The surface this binder covers on its target, a LuxR family transcriptional regulator from Hyphomicrobiales, is mostly helical. Exposed methionines and leucines make it oily, charged residues dot its rim, and a neighboring strand and loop offer backbone groups for hydrogen bonding.

Target sequence: MIDRSVLIGKLAQCAERGDLPAGFELMSSFVGAEHYMLARQDMLNEDGFDHIVSSNWPFDLVRTLGQHVIKQQSKRNELERCMAIMEPAFIRAPATLRMPEHLSRIYCAFPFCTGQARLSVIFLFRSDIVVARERVHDVALLSAYFAARFDEATYVPSSVLDLTEREIECLNWIAEGKTSDEISMIIGISRNTVNNYITSIMRKTATKTRSEAIAYAVRHSLI

Starting minibinder, 63 residues: MKIKFKKGISKKEAKKKFLKALREVYKDSFSDEQLDIFLSNKSINNQADRMYEALVEIQKEED

Backbone model:
């Protein structure tokens, strides 16, 4: 794990080049998190993914745990939410939600604001790790600092429907029935990067399932 | 963590207390120079604004 001063310098570099996912990946590494999600709390529609700004969660968890966490955050007293940046919460996922065995049911969530956006960071941890809670505490403040370096348009839902070349490549493999692990090996990128592409594809195409994503690809002659 | 606000506190004073409390929480993690940068950013100031709005709403309901 890198130390705090190295992290701060690297976050500044990510902000200078406009690379939001890279900054949150660095903060994930610093706290020992397997996955991060940056999401808007103020978009609580159950059927959409526009509330997700950036995520490398496995997509099945985005649809289930992700929706649950954002809805639970909206039920809290606003004063309590504003104060949570000083003490990030560690919360147990409900027993009714299926969790991969390698992931802890204890996740960490903390809210913050930038401009008009009400945001949350949600970290998922491996089940075999002791979480360094003081590092999570540090990242709550650093997340707010880092996010403030980006244009507020970054946090507004985009209607940009053009998939990138990498997203189209990933979508073709999804249509071939490949898993995230298989796509990772085929393209030569990490599983977390594949998860980022899948979340972006689903958001841009307004699809919720593999079948819908495949149908979208056929309709738009991408496959 | 422990912030108490007097009833009828002004926005300016409430935000000042909030930022001071943040500095106390993070004083062992970051230098004064780093905190000057972090606590002046737009995200933290927006959080302070919303905190004050929520405080006012709660104090009205207690009356």
């Amino acid at each position: 794990m890198i130390d705090r001063s190295v992290l701060i310098g690297k976050l500044a570099q990510c902000a200078e080049r406009g690379d939001l996912p890279a900054g949150f990946e660095l903060m994930s590494s610093f706290v020992g998190a397997e996955h991060y999600m940056l999401a808007r709390q103020d978009m609580l529609n159950e059927d959409g993914f526009d509330h997700i700004v950036s995520s490398n969660w496995p997509f099945d968890l985005v649809r289930t745990l992700g929706q649950h966490v954002i809805k639970q955050q909206s039920k809290r007293n606003e004063l309590e939410r504003c104060m949570a940046i000083m003490e990030p919460a560690f919360i147990r996922a409900p027993a009714t939600l299926r969790m991969p065995e390698h992931l802890s049911r204890i996740y960490c969530a903390f809210p913050f604001c930038t401009g008009q956006a009400r945001l949350s960071v949600i970290f998922l941890f491996r089940s075999d790790i002791v979480v360094a809670r003081e590092r999570v505490h540090d990242v709550a403040l650093l997340s707010a600092y880092f996010a403030a370096r980006f244009d507020e348009a970054t946090y507004v839902p985009s209607s940009v429907l053009d998939l990138t070349e990498r997203e189209i490549e990933c979508l073709n493999w999804i249509a071939e029935g490949k898993t995230s692990d298989e796509i990772s090996m085929i393209i030569g990128i990490s599983r977390n990067t594949v998860n980022n592409y899948i979340t972006s594809i689903m958001r841009k195409t307004a699809t919720k399932t593999r079948s819908e994503a495949i149908a979208y690809a056929v309709r738009h002659s991408l496959i | 963590m422990k912030i108490k606000f007097k009833k009828g506190i002004s926005k300016k004073e409430a935000k000042k207390k909030f930022l001071k409390a943040l500095r106390e929480v993070y004083k062992d993690s970051f230098s004064d120079e780093q905190l000057d940068i972090f606590l002046s950013n737009k995200s933290i100031n927006n959080q302070a604004d919303r905190m004050y709005e929520a405080l006012v709403e709660i104090q009205k309901e207690e009356d």

Every structure and outcome here is a computational prediction, and none comes from an assay. Substitutions are always in the binder, and each mutant is built from, and compared with, the best design so far.

## Mutant 1: Phe30Pro

Problem: Which predicted bin does Phe30Pro belong in: stronger binder, weaker binder, or no change?

Solution: Predicted weaker, by a wide margin. From a binder loop, Phe30 lies against target Arg4, Ile8, Asp138, Leu141 and Leu142. With proline, no reliable bound arrangement emerges. Its small ring probably cannot cover that patch, and it also constrains the backbone.

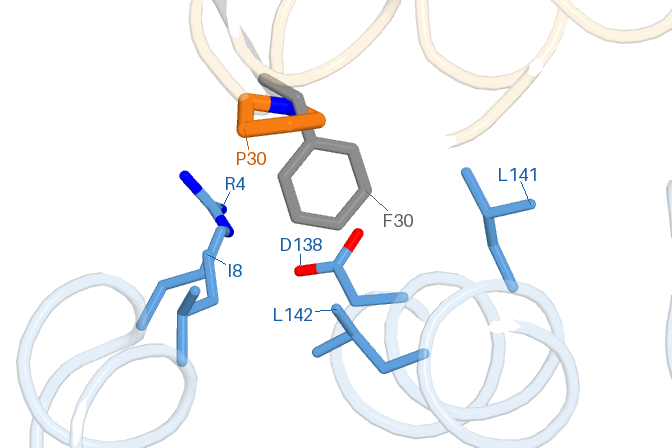
Phe30Pro laid onto the earlier pose, with the old side chain gray, the new one orange, and target residues including Ile8, Leu141 and Leu142 blue. Dashes in these pictures mark polar contacts in a single prediction; the text counts only contacts that most of the models share.

## Mutant 2: Phe30Ile

Problem: Is Phe30Ile predicted to give tighter binding, and so worth synthesizing?

Solution: No, it is predicted to bind worse. Of the phenylalanine's target partners, isoleucine keeps only Arg4. Binder Ser29 also loses its hydrogen bond to target Asp138, though binder Met1 gains a backbone bond to target Glu87. Being hydrophobic seems insufficient here without the ring's reach.

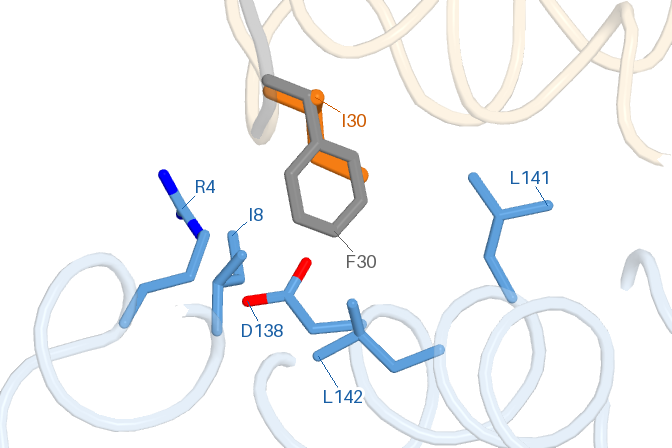
Phe30Ile beside target Arg4, Ile8, Asp138, Leu141 and Leu142.

## Mutant 3: Leu35Lys

Problem: Might Leu35Lys be expected to bind the target more poorly?

Solution: Yes, much poorer binding is expected. Leu35, in the binder's second helix, only grazes target Leu141, yet the mutant has no dependable placement. So slight a contact does not explain the loss. Perhaps the leucine supports the binder's own fold.

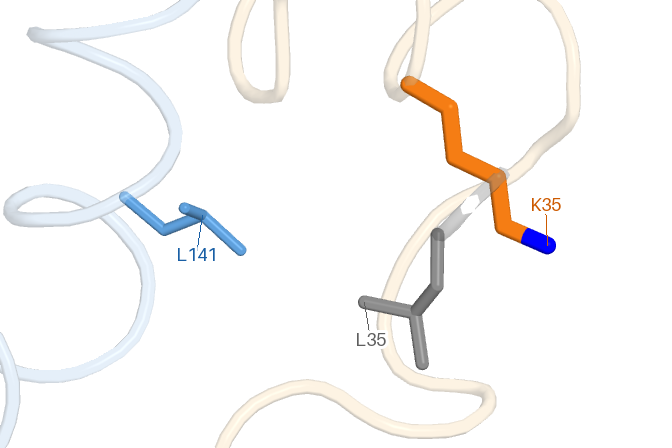
Leu35Lys overlaid on the earlier pose, near target Leu141.

## Mutant 4: Phe5Met, Leu35Thr, Phe38Trp

Problem: What's the likely effect of Phe5Met, Leu35Thr and Phe38Trp together?

Solution: A large loss in binding is predicted. Originally, binder Phe5 touches target Met83, and binder Phe38 nestles among target Ile8, Leu141, Leu142 and Tyr145. The mutant cannot be positioned with confidence. Tryptophan may crowd that site or threonine may unsettle the second helix, but the effects cannot be separated.

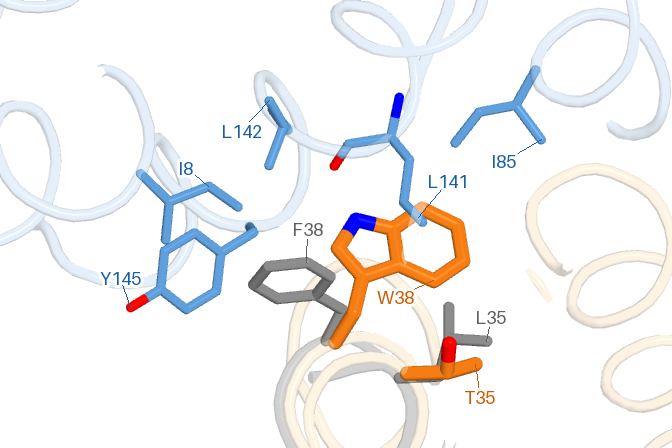
Phe38Trp and Leu35Thr overlaid on the earlier pose, near target Ile8, Leu141 and Tyr145.

## Mutant 5: Phe18Tyr, Leu35Pro, Ile44Lys

Problem: What happens to binding when the binder carries Phe18Tyr, Leu35Pro and Ile44Lys?

Solution: It is predicted to deteriorate sharply. Binder Phe18 normally meets target Met83 and Met86, and binder Ile44 meets target Leu141, but now the whole arrangement is uncertain. A proline within a helix and a charge facing leucine are both plausible causes.

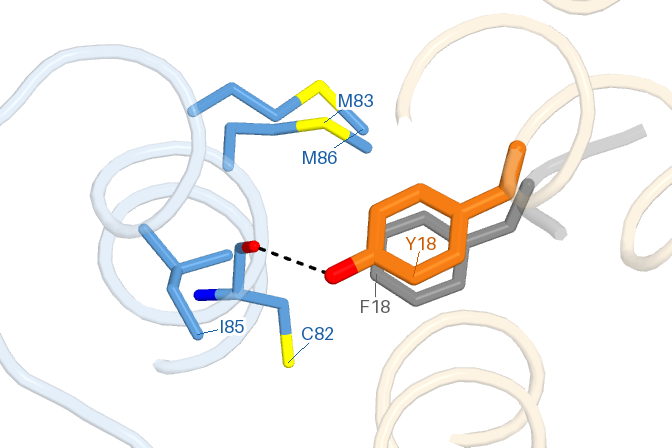
Phe18Tyr with target Cys82, Met83, Ile85 and Met86.

## Mutant 6: Ser29Trp

Problem: Is Ser29Trp expected to strengthen binding?

Solution: No, it is predicted to weaken it greatly. At the end of the binder's first helix, Ser29 hydrogen bonds to target Asp138 and, through its backbone, to target Arg4. Tryptophan yields no convincing complex, perhaps because it removes the hydroxyl and adds bulk where there is little room.

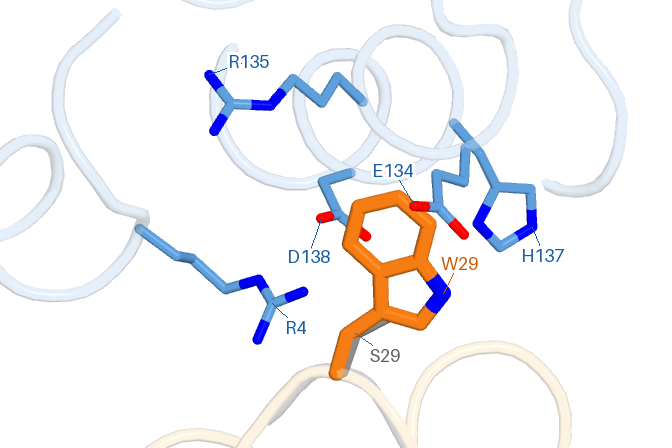
Ser29Trp overlaid on the earlier pose, near target Arg4, His137 and Asp138.

## Mutant 7: Leu39Met, Met51Gln

Problem: Is Leu39Met with Met51Gln predicted to give a stronger binder, a weaker binder, or no change?

Solution: Predicted weaker. Binder Leu39 only brushes target Leu141, whereas Met51, in the binder's third helix, rests on target Leu79, Cys82 and Met83. The mutant's position is unresolved. Polar glutamine may suit that oily patch poorly, though neither substitution is tested alone.

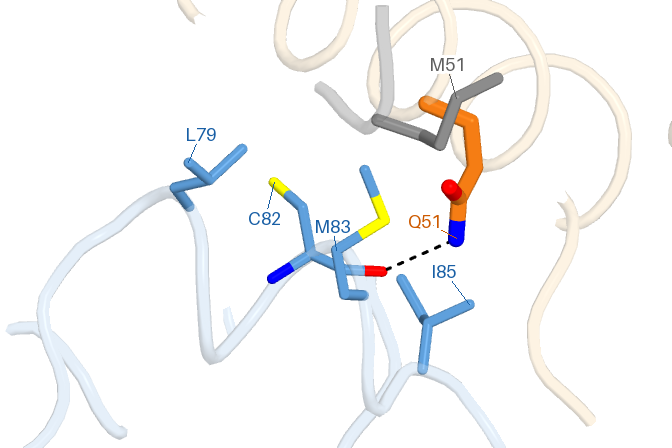
Met51Gln with target Leu79, Cys82, Met83 and Ile85.

## Mutant 8: Ile3Arg, Phe30Gln

Problem: Judging by predicted binding, is a mutant with Ile3Arg and Phe30Gln worth making?

Solution: No, it is expected to bind far worse. Binder Ile3 ordinarily leans on target Met83 and Met86. With it and the Phe30 ring both swapped for polar side chains, no clear binding mode remains. Earlier mutants suggest that losing the ring could account for much of this.

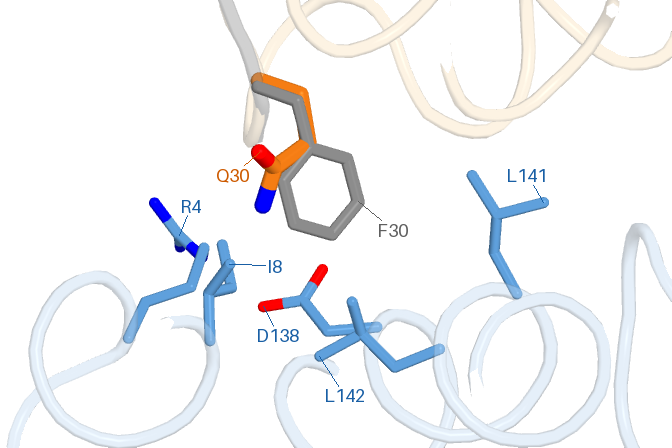
Phe30Gln overlaid on the earlier pose, near target Ile8, Leu141 and Leu142.

## Mutant 9: Phe5Gln, Phe18Lys, Leu39Asp

Problem: Might Phe5Gln, Phe18Lys and Leu39Asp be expected to make for poorer binding?

Solution: Yes, far poorer binding is expected. The binder gives up the rings that touch target Met83, gains a negative charge near target Leu141, and has no trustworthy placement. Burying polar groups is costly, which may explain the combined loss.

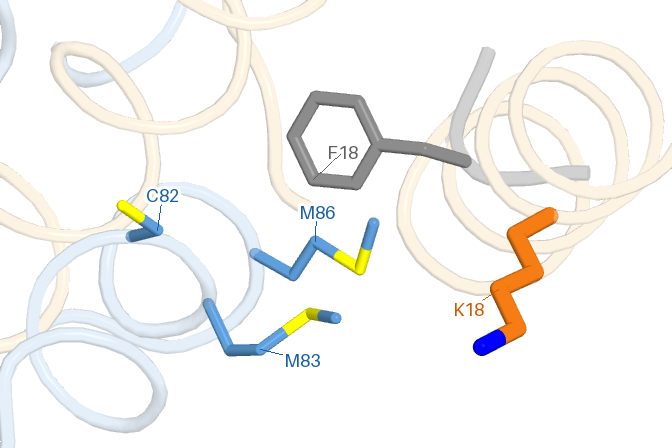
Phe18Lys overlaid on the earlier pose, near target Cys82, Met83 and Met86.

## Mutant 10: Phe18Met, Ser29Val, Leu35Lys

Problem: What's the likely effect of combining Phe18Met, Ser29Val and Leu35Lys?

Solution: A large loss in binding is predicted, with no well-defined complex. Valine lacks the serine hydroxyl that bonds to target Asp138, and methionine offers no flat face to target Met83 and Met86. Still, Leu35Lys is very damaging alone, so this says little about its companions.

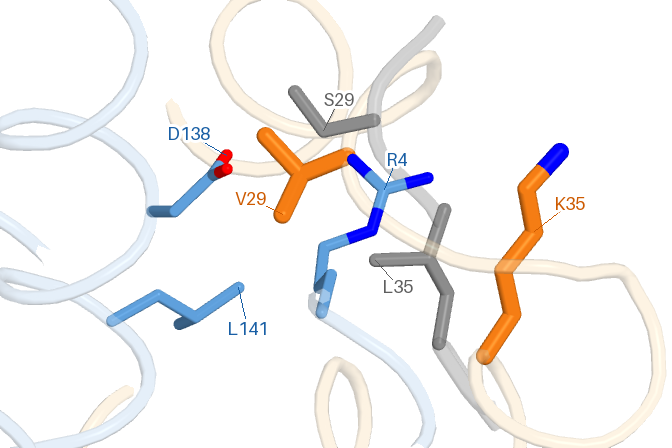
Ser29Val and Leu35Lys with target Arg4, Asp138 and Leu141.

## Mutant 11: Phe38Ile, Gln47Ile, Arg50Phe

Problem: What happens to binding with Phe38Ile, Gln47Ile and Arg50Phe?

Solution: It is expected to stay about level. Binder Ile38 keeps target Leu141 and Tyr145 but loses Ile8 and Leu142, and binder positions 47 and 50 surrender their hydrogen bonds to the target backbone. In exchange, Phe50 covers target Cys82, Cys113 and Arg118 without arginine's repelling charge, and binder Gln34 reaches target Ser5 and Ile8. Gains and losses may cancel, and the substitutions are not kept.

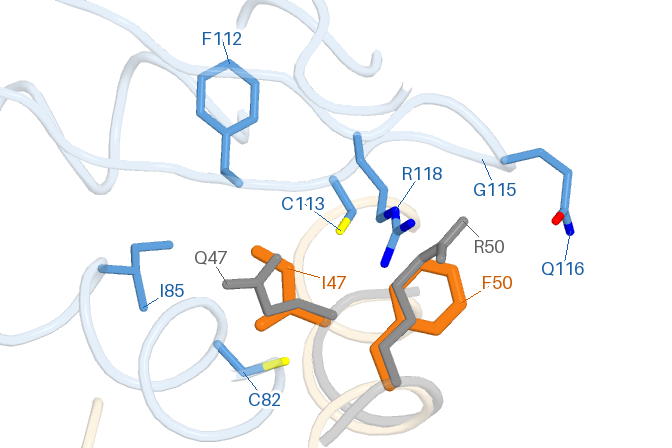
Arg50Phe and Gln47Ile with target Cys82, Phe112, Cys113 and Arg118.

## Mutant 12: Ala54Ser

Problem: Is Ala54Ser expected to strengthen binding?

Solution: No, it is predicted to be roughly neutral. In the binder's third helix, serine keeps alanine's contacts with target Glu78 and Leu79 and adds a hydrogen bond to the Leu79 backbone. Binder Arg50 also forms a salt bridge with target Glu78. These bonds may only repay the cost of displacing water. The starting sequence remains the best design so far.

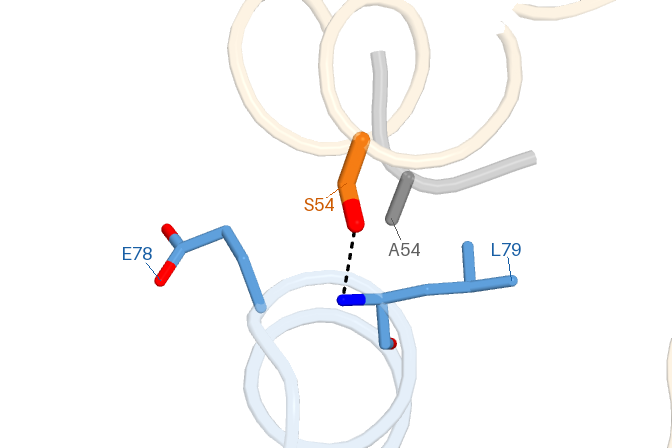
Ala54Ser with target Glu78 and Leu79.

## Mutant 13: Asn41Ser, Gln47Ser, Glu61Lys

Problem: Which predicted bin fits Asn41Ser, Gln47Ser and Glu61Lys: stronger binder, weaker binder, or no change?

Solution: Predicted stronger, and all three are carried forward. Binder Ser47 keeps the hydrogen bond to the backbone of target Cys113 while letting go of Cys82 and Phe112. Binder Ser41 only skims target Tyr145 and Ala148, and position 61 has no lasting target contact before or after. Smaller side chains might let the binder settle closer, since its Leu39 now rests on target Leu141, but no single substitution can take the credit.

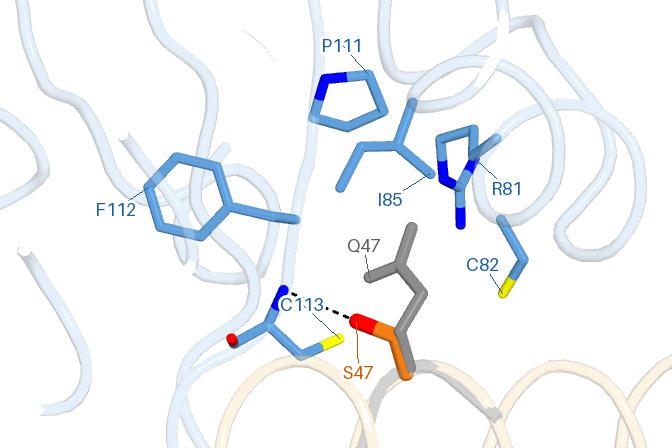
Gln47Ser with target Cys82, Ile85, Phe112 and Cys113.

## Mutant 14: Asn45Asp

Problem: Is Asn45Asp expected to give tighter binding, making it worth synthesizing?

Solution: Yes, it is predicted to bind better, and it joins the best design so far. Neither side chain steadily touches the target, so direct contacts do not explain the gain. Nearby, binder Ser43 picks up target Ala148, and binder Asn46 picks up target Cys113 and Thr114. Aspartate often stabilizes the first turn of a helix, and may do so in the binder's third.

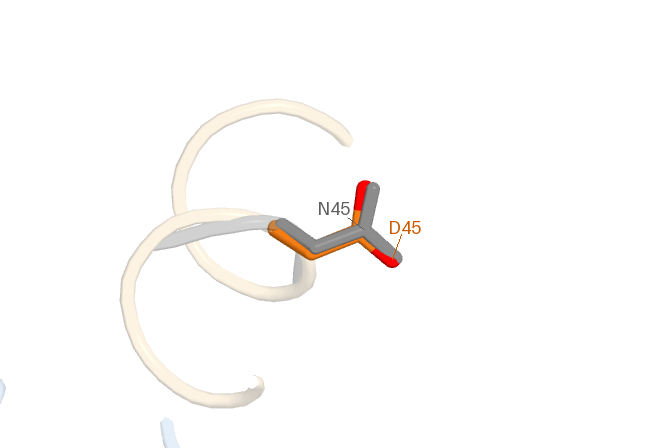
Asn45Asp, with no target residue close enough to be drawn.

## Mutant 15: Ser43Arg, Asn46Asp

Problem: Might Ser43Arg with Asn46Asp be expected to bind the target more poorly?

Solution: Yes, much poorer binding is expected. Binder Arg43 gains a salt bridge to target Glu152 and hydrogen bonds to Thr114 and Phe150, but forfeits serine's bonds to the backbone of target Cys113 and Ala144. Binder Asp46 holds target Gly115, loses Cys113 and Thr114, and brings a like charge near Glu152. The new bonds apparently cannot offset a disturbed fit and repulsion.

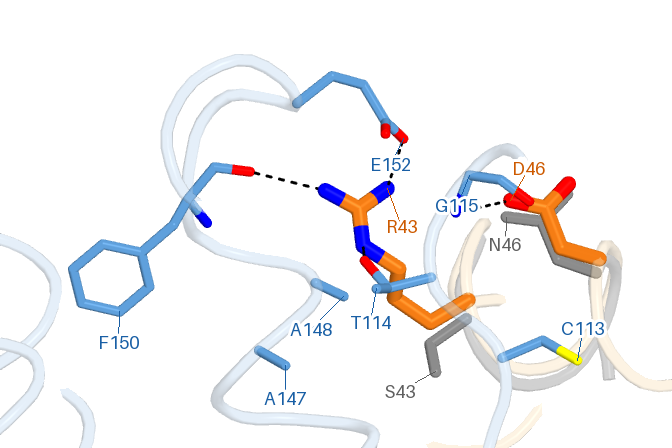
Ser43Arg and Asn46Asp with target Cys113, Thr114, Gly115 and Glu152.

## Mutant 16: Leu22Met, Phe38Tyr

Problem: What's the likely effect of Leu22Met with Phe38Tyr?

Solution: A gain in binding is predicted, and both are kept. In the binder's first helix, Met22 retains target Met86 and reaches Ile85 too. Binder Tyr38 loses target Ile8 but stays on Leu141, Leu142 and Tyr145. Elsewhere, binder Lys42 gains a salt bridge to target Glu152, while binder Leu39 eases off target Leu141. Methionine's reach or the new charge pair may help, though neither substitution is isolated.

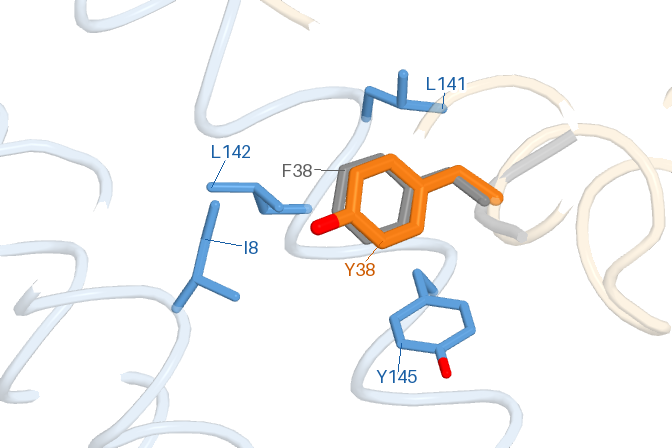
Phe38Tyr with target Ile8, Leu141, Leu142 and Tyr145.

## Mutant 17: Phe18Tyr, Val25Ile, Leu39Ile

Problem: What happens to binding when the binder carries Phe18Tyr, Val25Ile and Leu39Ile?

Solution: It is predicted to deteriorate. Binder Tyr18 keeps target Met83 and Met86 and adds a hydrogen bond to the Cys82 backbone. Binder Ile25 still meets target Met86, but Ile39 makes no lasting contact. Binder Tyr26 loses its bond to the backbone of target Ile85, suggesting that extra bulk may nudge the first helix.

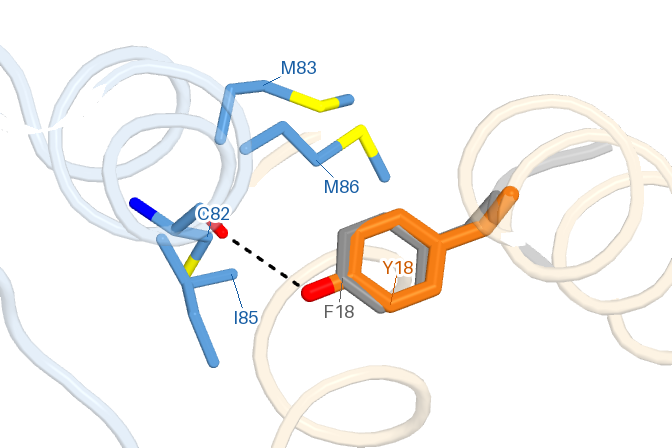
Phe18Tyr beside target Cys82, Met83, Ile85 and Met86.

## Mutant 18: Ile3Leu, Phe30Leu, Ile37Arg

Problem: Are Ile3Leu, Phe30Leu and Ile37Arg expected to strengthen binding?

Solution: No, they are predicted to weaken it severely. Beforehand, binder Ile3 touches target Met83 and binder Ile37 touches target Tyr145. Afterward, no credible complex appears. Losing the Phe30 ring is again a reasonable suspect, although the other substitutions may contribute.

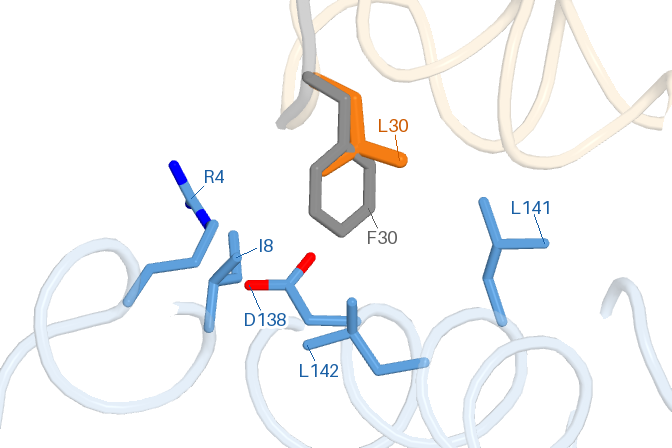
Phe30Leu overlaid on the earlier pose, near target Ile8, Leu141 and Leu142.

## What this target wants

The best design overall is mutant 16, which carries Leu22Met, Phe38Tyr, Asn41Ser, Asn45Asp, Gln47Ser and Glu61Lys. It is predicted to bind far better than the starting design.

Final sequence: MKIKFKKGISKKEAKKKFLKAMREVYKDSFSDEQLDIYLSSKSIDNSADRMYEALVEIQKKED

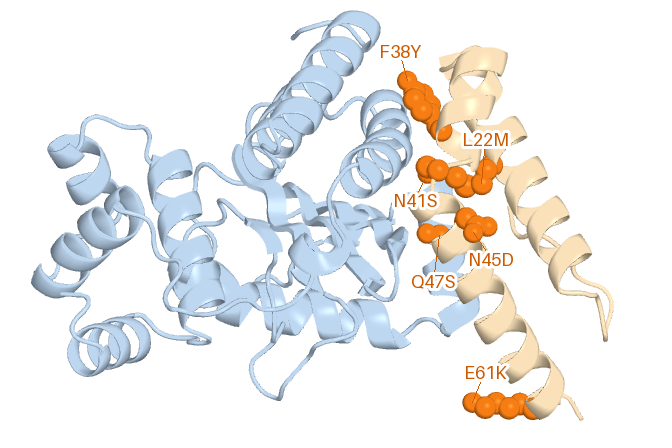
The final complex, with the target pale blue, the binder pale orange, and side chains that differ from the start as orange spheres.

The predictions favor hydrophobic cover for two target patches. Around target Leu141, Leu142 and Tyr145, binder Phe30 has the clearest support, as every mutant replacing it fares worse. Binder Tyr26, Ile37, Tyr38 and Ile44 complete that cover, with some latitude at position 38. Around target Leu79, Met83 and Met86, the favored design uses binder Ile3, Phe5, Phe18, Met22 and Met51.

Small polar side chains are favored at the edges: binder Ser29 against target Asp138, and binder Ser43, Asn46 and Ser47 along the target backbone at Cys113 and Gly115. Binder positions with little or no target contact matter too, with leucine preferred at 35 and aspartate at 45.

The predictions argue against bulk at binder position 29 and lysine at 35. Less directly, the combined mutants argue against polar or charged groups on the oily patches, and against pairing arginine at binder position 43 with aspartate at 46. An added hydrogen bond or salt bridge does not by itself ensure better predicted binding, especially when existing contacts are lost.